Researcher: The target is bacterial large ribosomal subunit protein bL21: MFAIIETGGKQYKVQEGDVIYIEKLDQTAGENVTFDRVLAVSKGDGLVTGAPVVSGATVSGKVEKQGRGQKIIVYKYKAKKNYRRKQGHRQPYTKVTIEKIQA

The starting antibody Fv is: VH: QVQLVQSGAEVKKPGASVKVSCKASGYTFTSYYMHWVRQAPGQGLEWIGYIYPKNGYTYYNQKFKNRVTMTRDTSTSTAYMELSRLRSEDTAVYYCARDGDYGELPPEVLPIWGQGTTLTVSS VL: DIQMTQSPSSLSASVGDRVTITCKASQSSSINFPNFVNWYQQKPGKAPKLLIYADDNLQSGVPSRFSGSGSGTDFTLTISPVQAEDFATYYCQQEVGPLYTFGAGTKLELK

Modeller: Every structure and binding outcome here is a prediction, with no affinity measurement behind it.

Researcher: Numbering each chain sequentially, take VH N55D + VH Y102P + VL N32M. The asparagines hydrogen-bond to the backbones of target A29 and Y21 respectively, while the tyrosine grazes target K65, Q66 and R68. Where does this mutant stand against the starting baseline?

Modeller: Behind it in predicted binding, so it is dropped. No reliable pose emerges, though losing those hydrogen bonds may contribute.

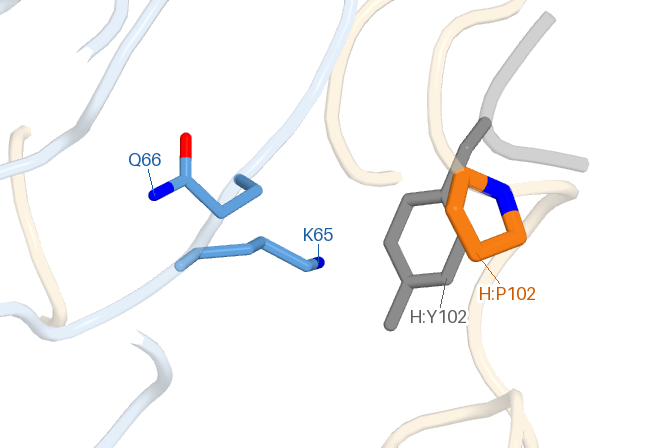
VH Y102P overlaid on the earlier pose near target K65 and Q66, with the old side chain gray, the new orange and the target blue. Only one of the repeated predictions is pictured each time, with dashes for its possible hydrogen bonds; the description keeps to bonds found in a majority of the models.

Researcher: In VH Y59F + VH G103A, the tyrosine grazes target E64, and the glycine target R68 and R90. Mutant and baseline bind about equally: true or false?

Modeller: True, as predicted, and the baseline stays. Phenylalanine still grazes target E64 and alanine makes no lasting contact, so little seems at stake.

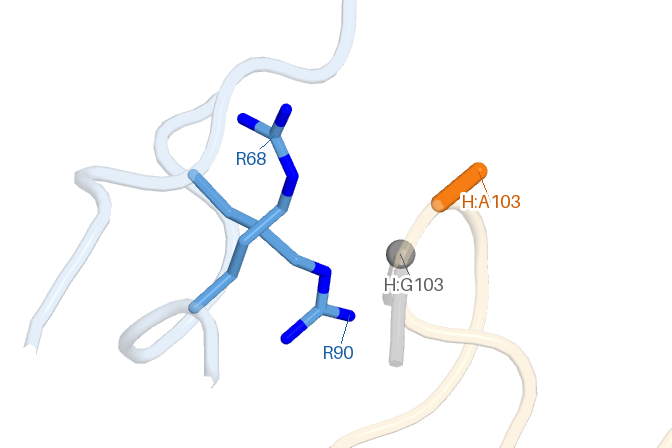
VH G103A near target R68 and R90.

Researcher: VH Y33V + VH Y102R replaces that peripheral VH Y102 along with VH Y33, which rests against target K65 and hydrogen-bonds to target E64's backbone. If built, would it beat the baseline?

Modeller: Probably not; it is predicted to fall short. Its placement is uncertain, but valine could neither reach as far nor keep the bond.

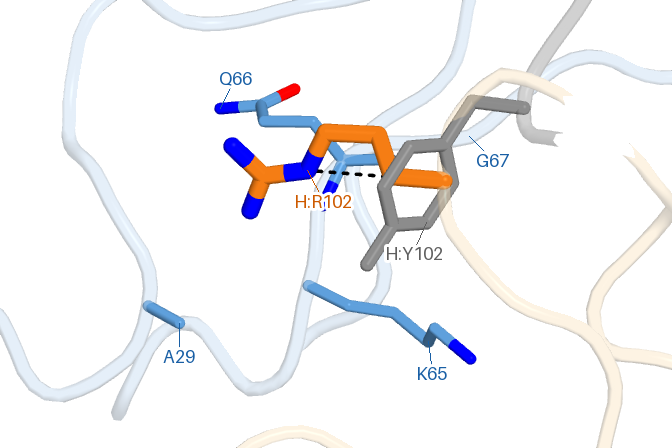
VH Y102R with target A29, K65, Q66 and G67.

Researcher: In VH Y102P + VL F33Y + VL P98L, the tyrosine hardly contacts the target, the phenylalanine lies against target Y21, and the proline against target V19. Which binds more tightly, mutant or baseline?

Modeller: The mutant, by prediction, and it becomes the baseline. VL Y33 adds packing with target G69 and Y93 and a hydrogen bond to that glycine's backbone. VL L98 extends to target E64 and K95, while VH P102 stays peripheral. The pose shifts: VH Y50 takes over VH Y33's backbone bond and meets target K65, and VH Y59 settles against target E64. Fuller packing probably helps, but no change is isolated.

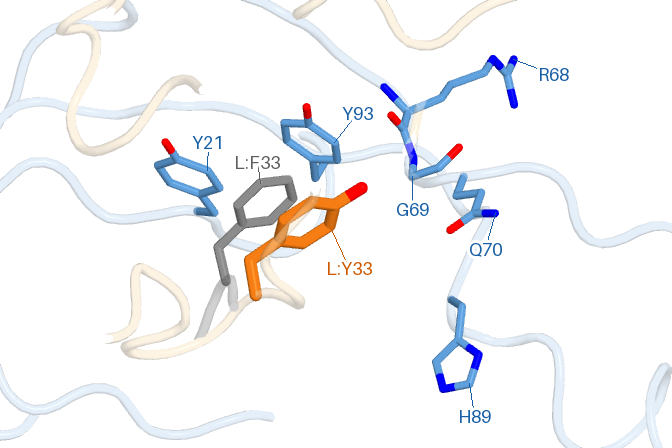
VL F33Y with target Y21, G69 and Y93.

Researcher: VH E108D shortens a side chain that hydrogen-bonds to target Y93 and salt-bridges target K95. Where does it stand?

Modeller: Ahead in predicted binding, so it is kept. Aspartate retains both contacts and also bridges target K65, which loses its bond to VH P107's backbone. Pairing with both lysines plausibly outweighs that loss.

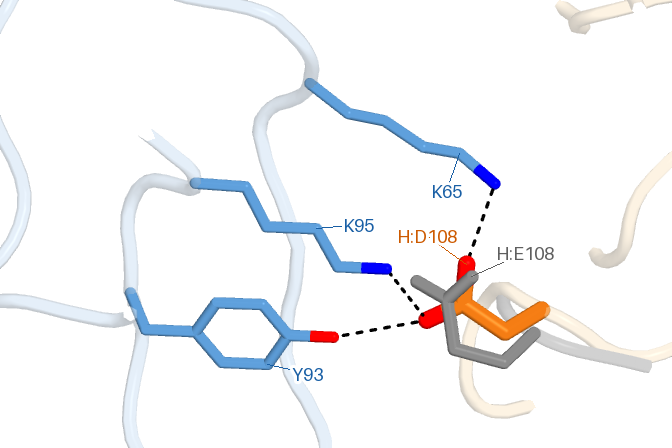
VH E108D with target K65, Y93 and K95.

Researcher: VH Y52S + VH Y59A removes rings lying against target A29 and E64 respectively. Binding stays about equal: true or false?

Modeller: False; predicted binding is far worse, with no dependable pose. Such small side chains probably cannot replace the rings' packing.

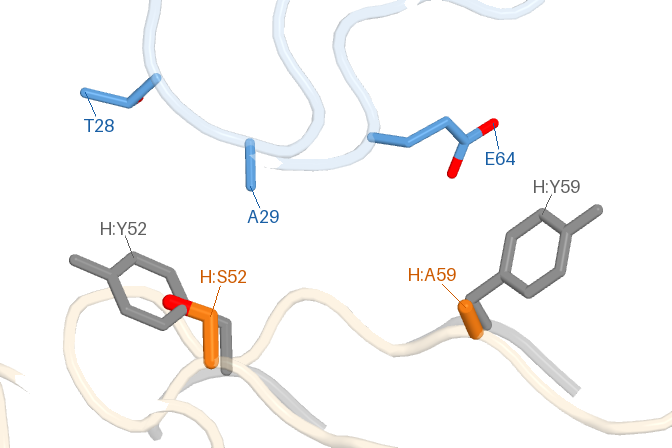
VH Y52S + VH Y59A with target T28, A29 and E64.

Researcher: VH Y52K + VH D108F replaces the ring on target A29 and the acid bridging target K65 and K95. Would it beat the baseline?

Modeller: Probably not; it is expected to fall far short. The pose is unresolved, but removing an acid and adding a lysine likely suits this basic patch poorly.

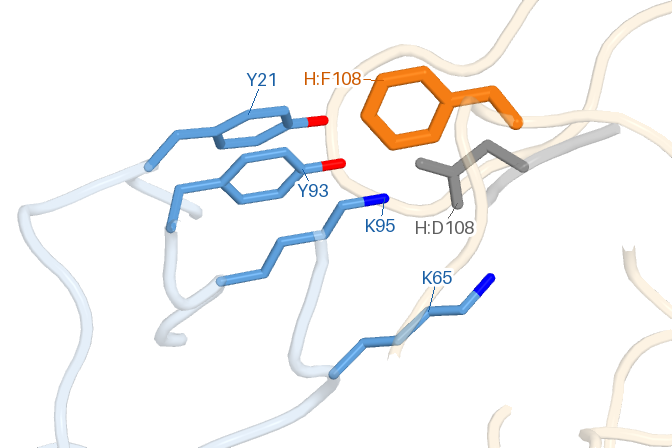
VH D108F overlaid on the earlier pose near target K65, Y93 and K95.

Researcher: In VH P107S + VL D55A, the proline sits against target G67 and R68, and the aspartate has no stable contact. Which binds more tightly?

Modeller: The mutant is predicted to, and both changes carry forward. VH S107 hydrogen-bonds to target R68's backbone through its own backbone and its hydroxyl, and VH E104's backbone gains a bond to target R90. VL A55 remains unengaged. Proline lacks both donors, making serine the likelier, though unproven, cause.

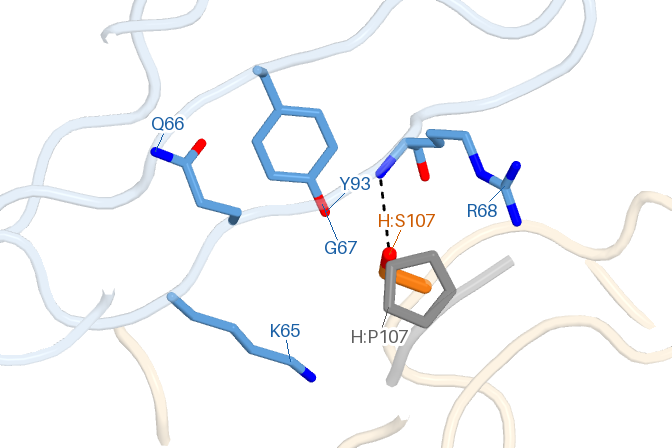
VH P107S with target G67 and R68.

Researcher: VL E95Y replaces a glutamate that salt-bridges target K95 and both touches and hydrogen-bonds to target Y21. Where does it stand?

Modeller: Far behind in modelled binding. Tyrosine touches both and hydrogen-bonds to target K95, but the salt bridge goes, as do the bonds from this position and VL G97 to target Y21. New contacts elsewhere apparently cannot compensate.

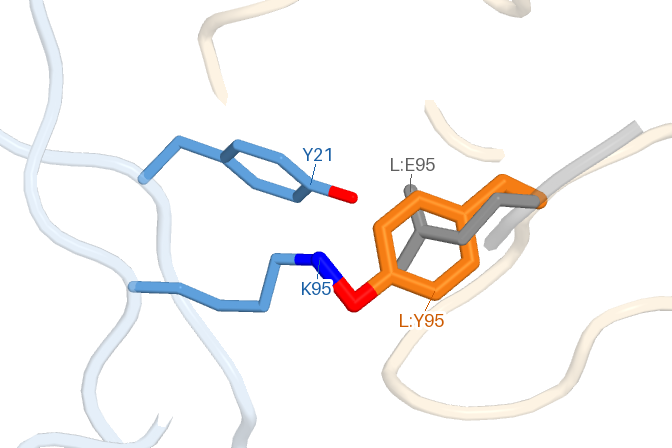
VL E95Y with target Y21 and K95.

Researcher: VH D99W + VL Y33V + VL E95Y removes that same glutamate, a salt bridge to target K65, and a ring against target Y21, G69 and Y93. It matches the baseline: true or false?

Modeller: False; computed binding is far worse, without a credible pose. VL E95Y is very damaging alone, so the other changes cannot be judged.

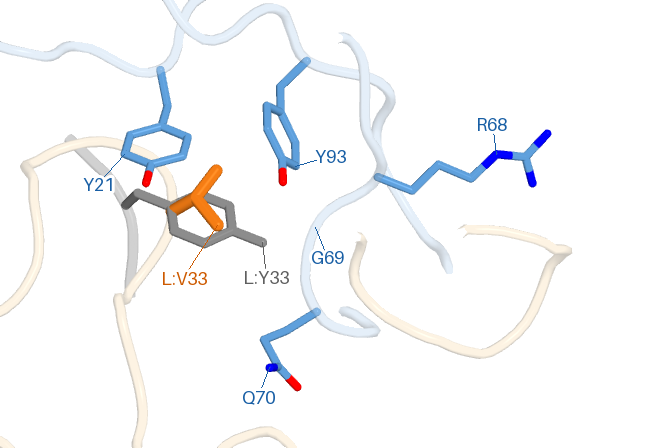
VL Y33V with target Y21, G69 and Y93.

Researcher: In VH Y57R + VL G97V, the tyrosine covers target A29, G30, K62 and E64, hydrogen-bonding to the last. The glycine's backbone bonds to target Y21. Would this mutant beat the baseline?

Modeller: Probably not; predictions put it far below, with no settled pose. Arginine may fit the ring's site poorly, or valine may distort the glycine's loop.

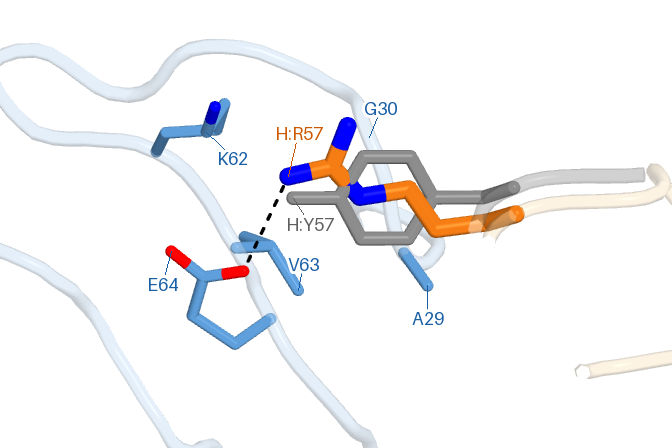
VH Y57R with target A29, G30, K62 and E64.

Researcher: VL Y33T removes the ring against target Y21, G69 and Y93. Which binds more tightly?

Modeller: Neither; their predictions look equivalent, and the baseline keeps tyrosine. Threonine touches only target Y21, suggesting that the ring's wider contacts are dispensable.

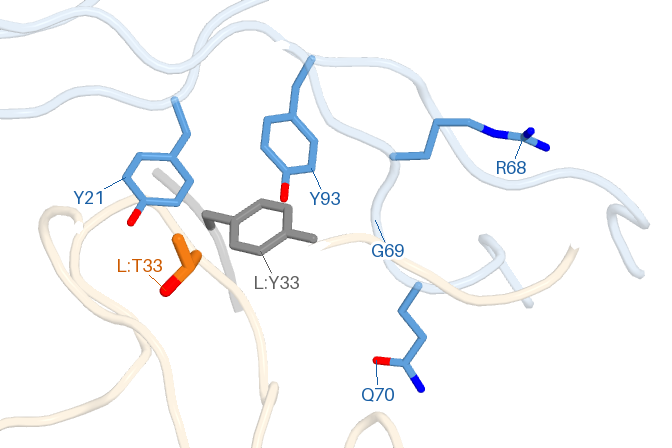
VL Y33T with target Y21, G69 and Y93.

Researcher: VL Y100S replaces a tyrosine hydrogen-bonded to target K65. Where does it stand?

Modeller: Far behind in predicted binding. Serine makes no lasting contact, presumably because its hydroxyl cannot reach. VH Y50 and VH Y59 also lose contacts around target E64 and K65, although backbone bonds form elsewhere.

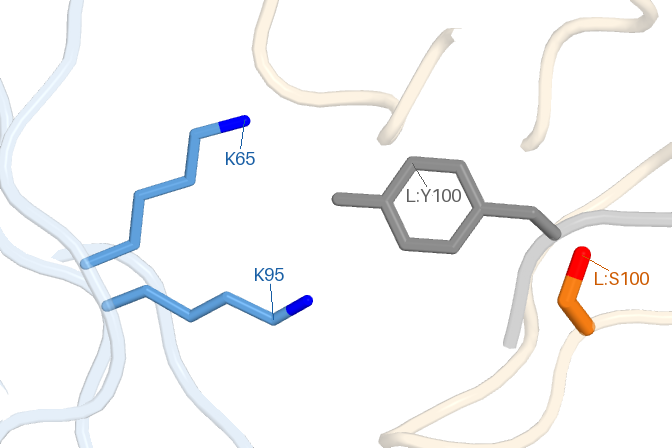
VL Y100S with target K65 and K95.

Researcher: VH Y57F + VH D99G removes the hydroxyl bonded to target E64 and an acid paired with target K65. Binding is about equal: true or false?

Modeller: False; it is predicted to be far worse, and no pose is trustworthy. Since the ring survives, lost polar contacts or glycine's flexibility are plausible causes.

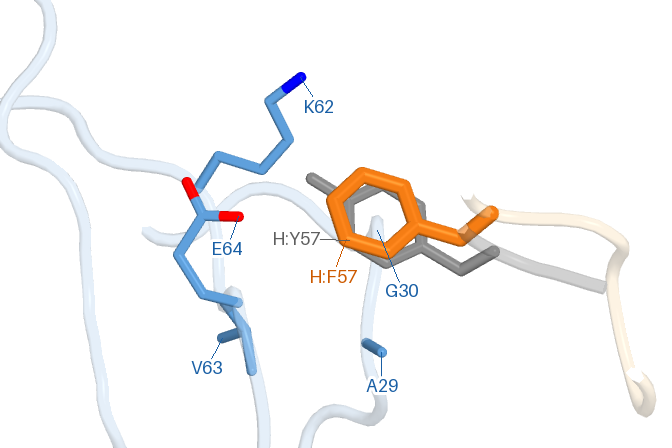
VH Y57F with target A29, G30, K62 and E64.

Researcher: VH L105E replaces a leucine that only brushes target R68 and R90. Would it beat the baseline?

Modeller: Probably not; expected binding is far weaker. Yet glutamate salt-bridges target K24 and R68 and touches target Q66, so the contacts do not explain this result.

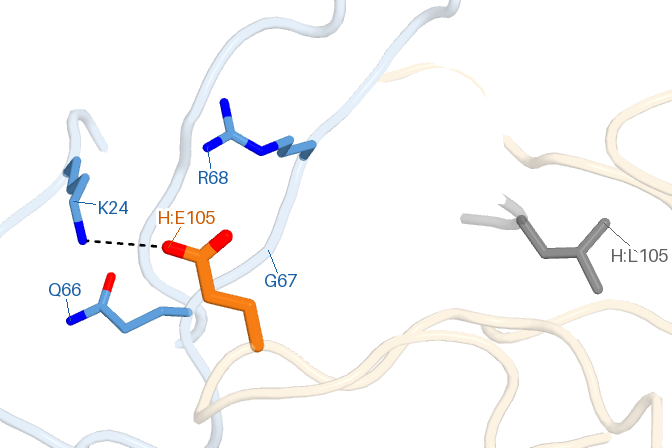
VH L105E near target K24, Q66 and R68, with the old binder overlaid on the new pose.

Researcher: In VH S107T + VL N32E, the serine touches target G67 and bonds to target R68's backbone, while the asparagine now rests against target Y12. Which binds more tightly?

Modeller: The mutant, by prediction, so both changes stay. Threonine preserves serine's contacts, and glutamate salt-bridges target K10. VL S30 and VL N35 close on target Y21, the latter with a hydrogen bond. The new charge pair may explain the gain, but neither change appears alone.

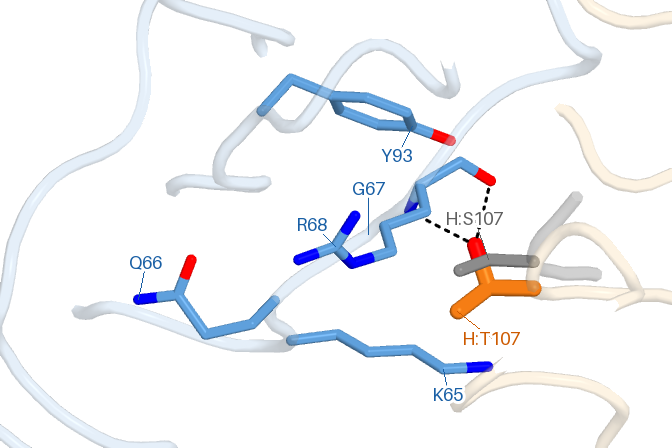
VH S107T with target G67 and R68.

Researcher: Which design is best overall?

Modeller: That one, predicted to bind far better than the start, with a confidently modelled interface. It carries VH Y102P + VH P107T + VH E108D + VL N32E + VL F33Y + VL D55A + VL P98L: VH: QVQLVQSGAEVKKPGASVKVSCKASGYTFTSYYMHWVRQAPGQGLEWIGYIYPKNGYTYYNQKFKNRVTMTRDTSTSTAYMELSRLRSEDTAVYYCARDGDPGELPTDVLPIWGQGTTLTVSS VL: DIQMTQSPSSLSASVGDRVTITCKASQSSSIEYPNFVNWYQQKPGKAPKLLIYAADNLQSGVPSRFSGSGSGTDFTLTISPVQAEDFATYYCQQEVGLLYTFGAGTKLELK

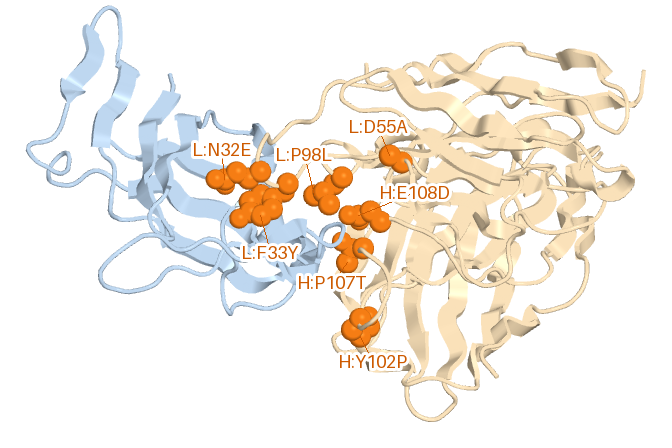
The final complex, with the target pale blue, the binder pale orange and side chains differing from the start as orange spheres.

Researcher: What does this target want from a binder?

Modeller: The predictions favor well-placed acids facing its lysines: VH D99 and VH D108 at target K65, VH D108 and VL E95 at target K95, and VL E32 at target K10. They also favor a long hydrogen-bonding side chain, VL Y100, at target K65. Single changes support VH D108, VL E95 and VL Y100 most directly.

Around target A29, E64 and K65, they favor tyrosines at VH 33, 50, 52, 57 and 59, judging from contacts and combined changes. Serine or threonine at VH 107 suits target R68's backbone, leucine at VL 98 extends the packing around target V19, and VL 33 accepts tyrosine or threonine against target Y21.

They argue against stripping the VH rings, shortening VL Y100, swapping paired acids for aromatics, or placing glutamate at VH 105, where new salt bridges accompany far weaker predicted binding.